# Nanobody mutants against a hydroxymyristoyl-ACP dehydratase

Target, hydroxymyristoyl-ACP dehydratase from Comamonadaceae: MNSLEFDFQVAMDHPSLPGHFPGRPVVPGVLLLDHVLQAISRFTGQDVGGLRQVKFMSALLPGEHAHASCEVDGLRASFRVLTRRQGADVVVAEGAASLIARVGA

Starting nanobody binder, numbered sequentially along the chain: QVQLVESGGGLVQAGGSLRLSCGASGTSGIFFIMGWYRQASGKQRELVASILLSGFARYADSVKGRFTISRDNAKNTVYLQMNSLKPEDTAVYYCKALLLLDGGAYDYWGQGTQVTVSS

Folding the sequences together gives this model.
Amino acid sequence: MNSLEFDFQVAMDHPSLPGHFPGRPVVPGVLLLDHVLQAISRFTGQDVGGLRQVKFMSALLPGEHAHASCEVDGLRASFRVLTRRQGADVVVAEGAASLIARVGA
Amino acid sequence: QVQLVESGGGLVQAGGSLRLSCGASGTSGIFFIMGWYRQASGKQRELVASILLSGFARYADSVKGRFTISRDNAKNTVYLQMNSLKPEDTAVYYCKALLLLDGGAYDYWGQGTQVTVSS
Repeated sequence: MNSLEFDFQVAMDHPSLPGHFPGRPVVPGVLLLDHVLQAISRFTGQDVGGLRQVKFMSALLPGEHAHASCEVDGLRASFRVLTRRQGADVVVAEGAASLIARVGA
Repeated sequence: QVQLVESGGGLVQAGGSLRLSCGASGTSGIFFIMGWYRQASGKQRELVASILLSGFARYADSVKGRFTISRDNAKNTVYLQMNSLKPEDTAVYYCKALLLLDGGAYDYWGQGTQVTVSS
């Protein structure tokens, strides 16, 4: 069983993201998921094929540090993202990613 | 009703290039993960390339350096630029998109477009 923990910050002013989808607002949580899925893909060397059971419990505010905990079991990677506010942990998001097995070279 | 429609397939000689497009319609939701899969006759469907909303892309080893996935989020469209095509790239190519909504994540598939690479 493999686990991964890491911290990150989301830059909410990135010009290629939410402000470039007129009439289709991007939920800030999708930027958080991009960080988590990239990390899982790099850690496992496997491709991400889908998401399961994703829940967004709180918004991550600009400049806040996020802490991700991921557990990889076969072709499933579960994750939970926390931030710390005023001395308390706040759950931002949780869910699982479906991975795609690589076969040979 | 969400629809994915592929285009750009066809017949090309080995060493040639094609550009596939897949347009998505029928929702105001977020297409988070988009990708291309292919299925050759008599074989299992396989992932060719995937791309996240941010532009982070992954490729099958068999196509690295030859294929490039990209997306235009304003048009809800994903592209696959296929260069240096080989006969083994012959397959039906399917677009897949994961729609992320408040109530969950939903996968959608296109109907497929045939790519045939002659030797």

All structures and changes in binding described here were computed, not measured.

## 1. I30P

I30P appeared to leave predicted affinity about where it was. In CDR1, binder I30 had rested against target V26, whereas proline found no lasting partner, and binder N76 lost its hydrogen bond to target R24. These contacts seemed dispensable in this background, and the starting design remained the baseline.

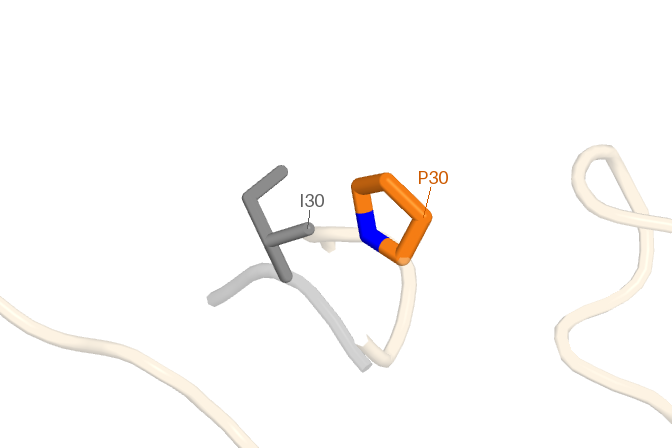
I30P, with the old binder overlaid on the new pose, the old side chain gray, the new one orange and no target residue (otherwise blue) near enough to draw. Only one of the repeated predictions is pictured each time, with dashes for its possible hydrogen bonds; the text counts only contacts that most of the models share.

## 2. F56K

Modeling suggested that F56K greatly loosened binding relative to the baseline. The ring of binder F56, in CDR2, had lain against target helix residues Q38, S41 and R42, but the lysine mutant could not be reliably placed. Losing a flat surface and bringing positive charge near R42 may both have contributed.

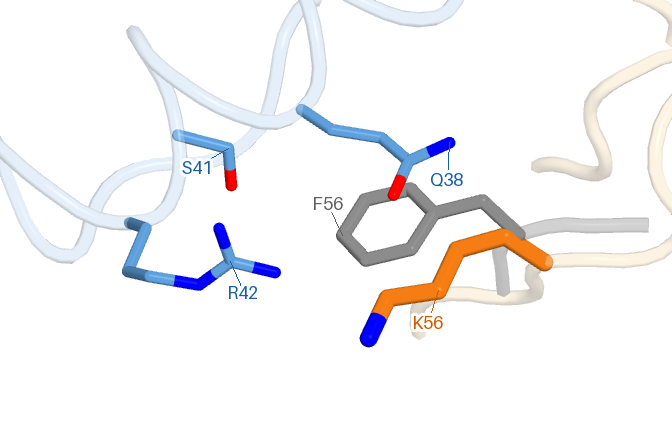
F56K with target Q38, S41 and R42.

## 3. F56Y+L98I

F56Y+L98I likely made a tighter binder than the baseline, according to the prediction. Tyrosine preserved the ring against target Q38 and R42, though not the S41 contact. In CDR3, isoleucine retained leucine's contact with target G50 but lost L51.

Elsewhere, binder I33 reached target V48, binder R58 exchanged its hydrogen bond to target S41 for packing, and the bond from binder N76 to target R24 disappeared. Neither replacement could be credited separately, and both entered the baseline.

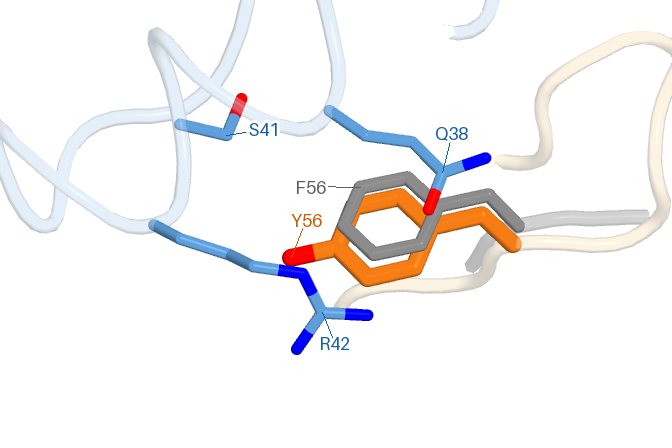
F56Y with target Q38, S41 and R42.

## 4. Y59D

Y59D was predicted to be a roughly neutral change and was not retained. This CDR2 position hydrogen-bonded to target R102 through its backbone both before and after, which probably explained the tolerance for a very different side chain. Binder R58 lost its packing against target S41 at no evident cost.

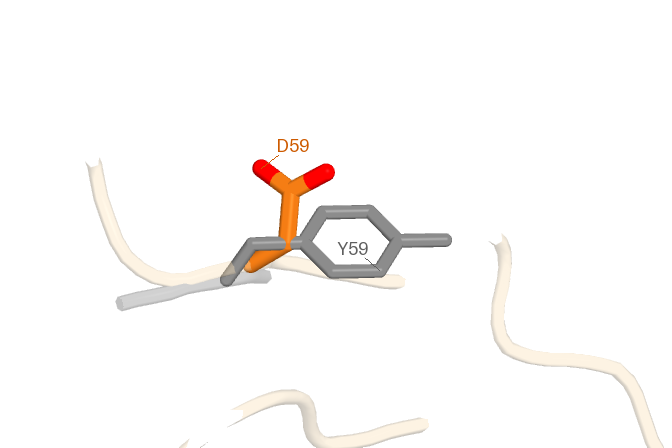
Y59D, with no target residue near enough to draw.

## 5. R58K

R58K appeared to leave predicted affinity far below the baseline. In CDR2, binder R58 had touched target S41 and D47, formed a salt bridge with D47 and hydrogen-bonded to the G45 backbone, despite the like charge of nearby target R102. Of these, lysine kept only the packing against D47.

Binder Y56 and L100 gained contacts with target S41 and F56, respectively, while binder I33 left target V48. Charge alone seemed insufficient, probably because arginine's longer, branched end was needed to reach both polar partners.

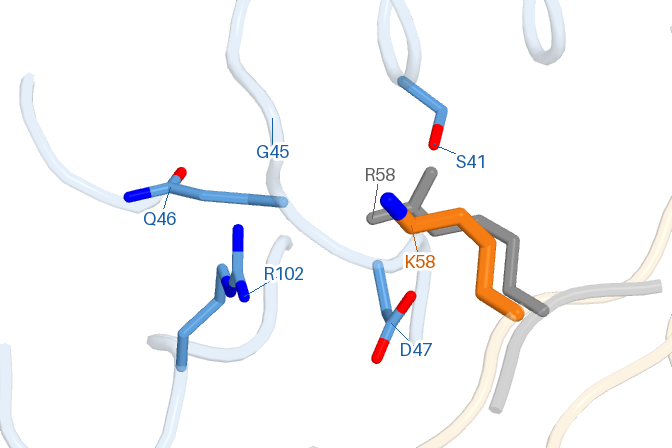
R58K with target S41, G45, Q46, D47 and R102.

## 6. G103E

The modeled complex suggested that G103E scarcely changed binding, and the baseline stood. Binder G103, in CDR3, had only grazed target V54, and glutamate made no persistent contact, consistent with a position at the edge of the interface. Binder L100 gained contact with target F56 without apparent benefit.

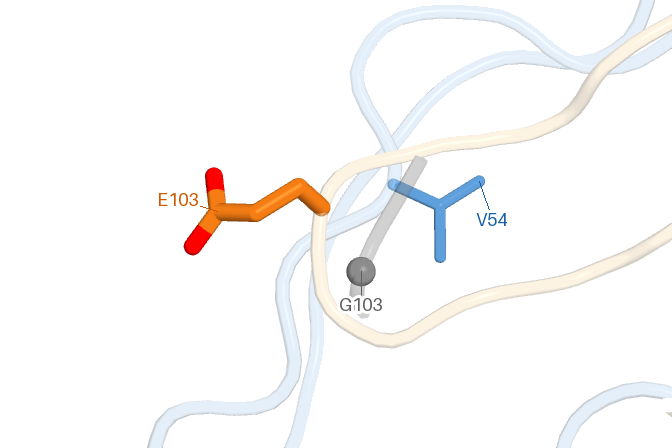
G103E with target V54.

## 7. I30P

I30P, now added to F56Y+L98I, was predicted to make a looser binder than the baseline. Here binder I30 had leaned on V30 of the target helix, and proline again had no stable partner. Comparison with mutant 1 suggested that the value of isoleucine depended on which hydrophobic surface it reached.

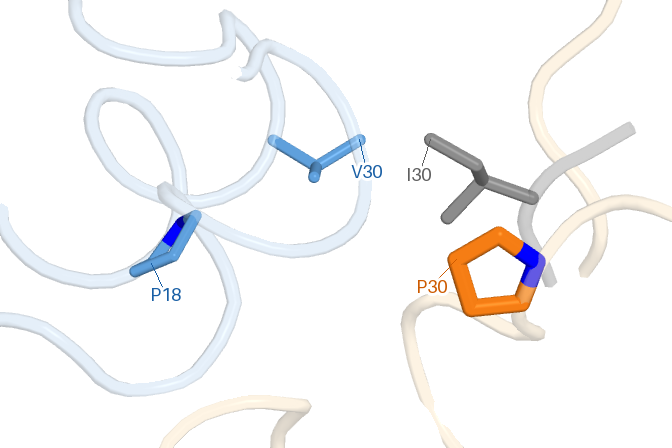
I30P with target P18 and V30.

## 8. S54H+G103L

S54H+G103L was computed to be a much worse binder than the baseline and yielded no dependable binding arrangement. Binder S54, in CDR2, had hydrogen-bonded to target D34 and Q38, with its backbone also engaging D34, whereas binder G103 had merely brushed target V54. Crowding of the serine's polar site by histidine was a plausible cause, but a contribution from leucine could not be excluded.

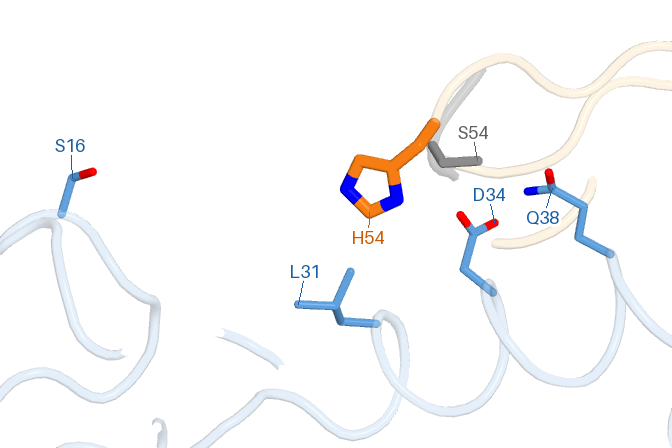
S54H with target S16, L31, D34 and Q38.

## 9. L52Y

L52Y seemed to lower predicted affinity relative to the baseline. Tyrosine at this CDR2 position touched the same target residues as leucine: D34, L37 and Q38. However, binder I98 lost target G50, binder R58 switched from packing to hydrogen bonding with target S41, and binder L100 met target F56. The larger ring may have shifted the binder on the helix, although the contacts gave no clear explanation.

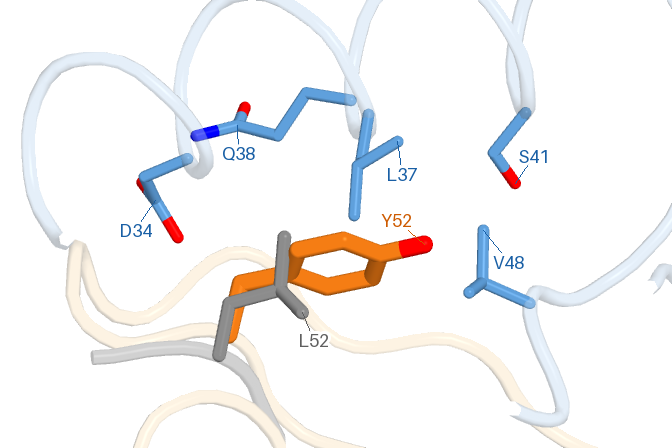
L52Y with target D34, L37, Q38, S41 and V48.

## 10. L53T

Modeling indicated that L53T loosened binding compared with the baseline. Binder L53, in CDR2, had covered target V30 and made a backbone hydrogen bond to target D34. Threonine touched target L17 and V30, but the bond was gone. The smaller, β-branched side chain may have held the loop less favorably against the helix.

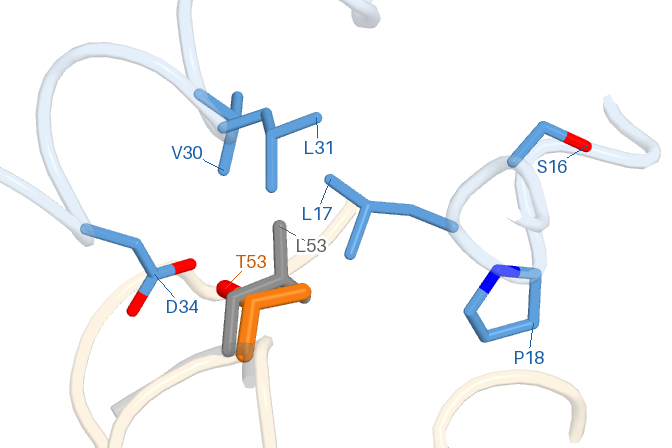
L53T with target S16, L17, P18, V30, L31 and D34.

## 11. Y56R+D107S

Y56R+D107S was predicted to make a far looser binder than the baseline, with no convincing placement on the target. Binder Y56 had rested on target Q38 and R42, while binder D107, in CDR3, had no regular partner. The resemblance to F56K pointed toward exchanging the ring for a positive side chain as the cause, although the replacements were not separated.

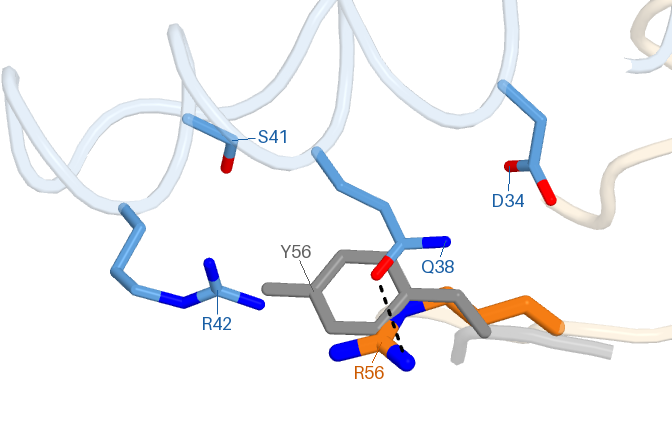
Y56R with target D34, Q38, S41 and R42.

## 12. L100V

L100V was predicted to be a better binder and became the baseline. In CDR3, binder L100 had contacted target V30, whereas valine lay against target F56. Binder I30 gained target F21, while binder I33 and L53 lost target V48 and V30, respectively. The compact side chain may have fitted this hydrophobic patch better. Contact with target F56 was not a sufficient explanation, since leucine had reached it in other mutants without improvement.

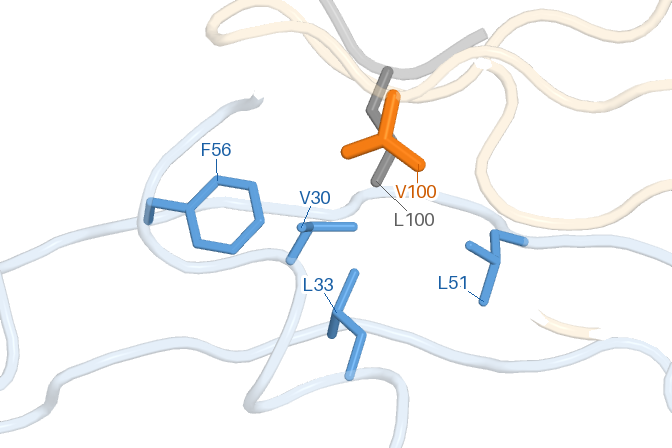
L100V with target V30, L33, L51 and F56.

## 13. G104D

G104D appeared to leave predicted affinity far lower than that of the baseline. Binder G104, in CDR3, had just skimmed target V54, and aspartate formed no lasting contact. Binder I30 lost target F21 and V26, and binder I33 lost target L37, although binder L53 regained target V30. These losses in CDR1 suggested a wider shift, perhaps because CDR3 relied on glycine's flexibility or tolerated charge poorly here.

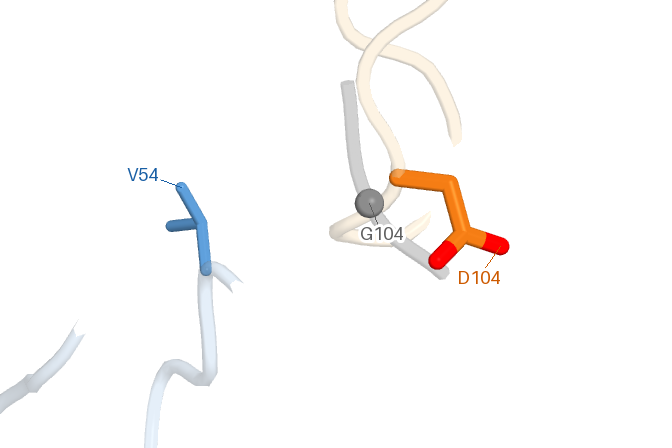
G104D with target V54.

## 14. Y56S

The modeling suggested that Y56S sharply loosened binding relative to the baseline. Tyrosine's contacts with target Q38 and R42 gave way to a complex whose arrangement was uncertain. Because serine is uncharged, repulsion by R42 could not account for every loss at binder position 56, and the missing aromatic ring was the likelier common cause.

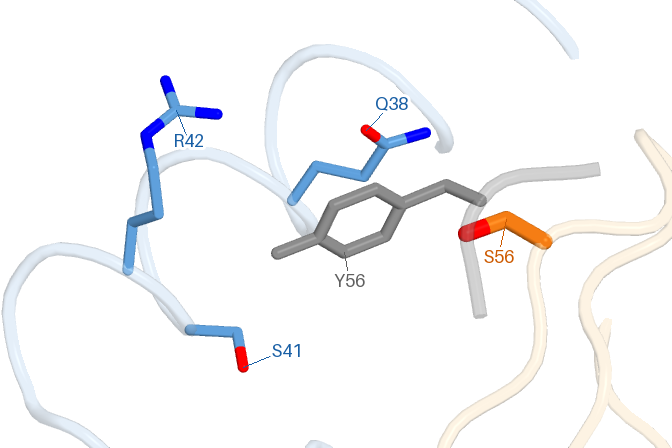
Y56S with target Q38, S41 and R42.

## 15. G29N+F32W

G29N+F32W was expected to make a much looser binder than the baseline, and no trustworthy complex emerged. In CDR1, binder G29 had lightly touched target R24 and P25, while binder F32 had nestled among target V30, L33, D34, L37 and L51. Tryptophan may have overfilled this site, or asparagine may have altered the loop; the pair did not distinguish these possibilities.

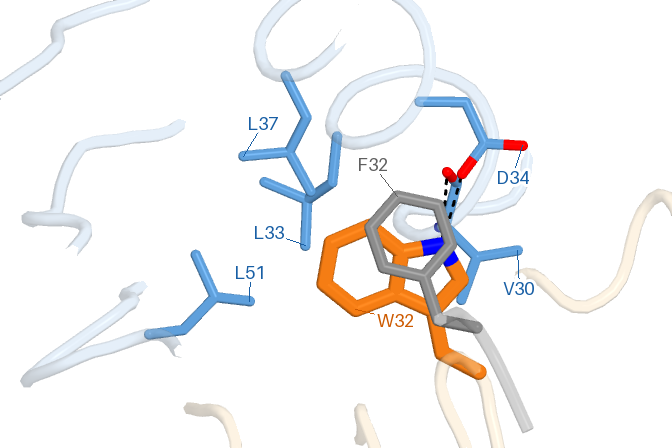
F32W with target V30, L33, D34, L37 and L51.

## 16. F32L

F32L was computed to be a better binder than the baseline and was carried forward. Leucine kept phenylalanine's contacts with target V30, L33, D34 and L37, giving up only L51. Binder I30, I33 and L52 gained target V30, V48 and Q38, respectively. Binder I33 lost target L51, binder R58 lost target S41, and binder A74 lost a backbone hydrogen bond to target R24. A smaller hydrophobic residue may have let neighboring side chains settle closer to the helix.

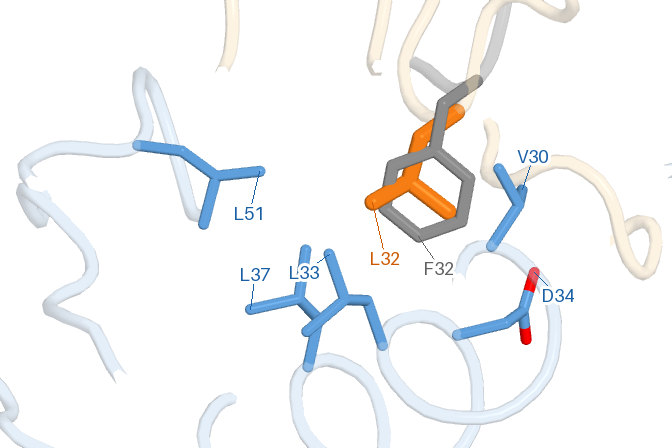
F32L with target V30, L33, D34, L37 and L51.

## Final design and target preferences

The best design carried F32L+F56Y+L98I+L100V and was predicted to bind far better than the starting nanobody, with a confidently modeled interface.

Final sequence: QVQLVESGGGLVQAGGSLRLSCGASGTSGIFLIMGWYRQASGKQRELVASILLSGYARYADSVKGRFTISRDNAKNTVYLQMNSLKPEDTAVYYCKAILVLDGGAYDYWGQGTQVTVSS

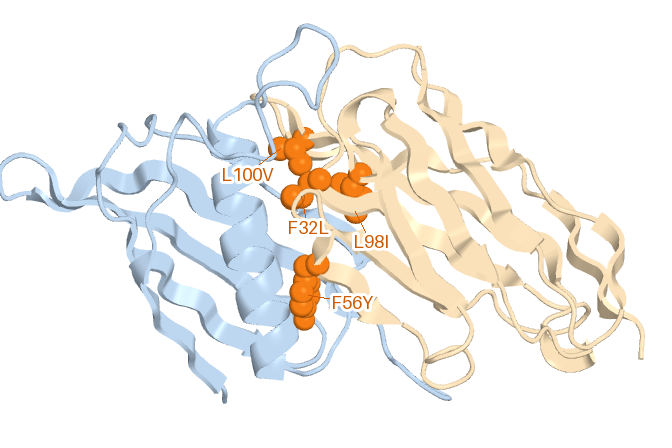
The final complex, with the target pale blue, the binder pale orange and side chains differing from the start as orange spheres.

The predictions favored moderately sized aliphatic side chains on the hydrophobic surface around target V30, L33 and L37, supplied by binder I30, L32, L52, L53 and V100. Smaller residues helped at positions 32 and 100, but proline at 30 was at best neutral, and tyrosine at 52 and threonine at 53 were unfavorable. Further along the target helix, Q38, S41 and R42 appeared to require an aromatic ring at binder position 56, rather than a small or positively charged residue.

The modeled polar anchors were binder S54, against target D34 and Q38, and binder R58, against target D47 and the G45 backbone. Binder D61 and K96, never varied, added a salt bridge to target R102 and a hydrogen bond to the target G49 backbone, respectively. Binder positions 59 and 103 each tolerated an acidic residue, whereas 104 did not. Overall, the predictions favored retaining the ring at 56, arginine at 58 and glycine at 104, and, less certainly because the evidence came from paired replacements, avoiding added bulk at 32 and 54.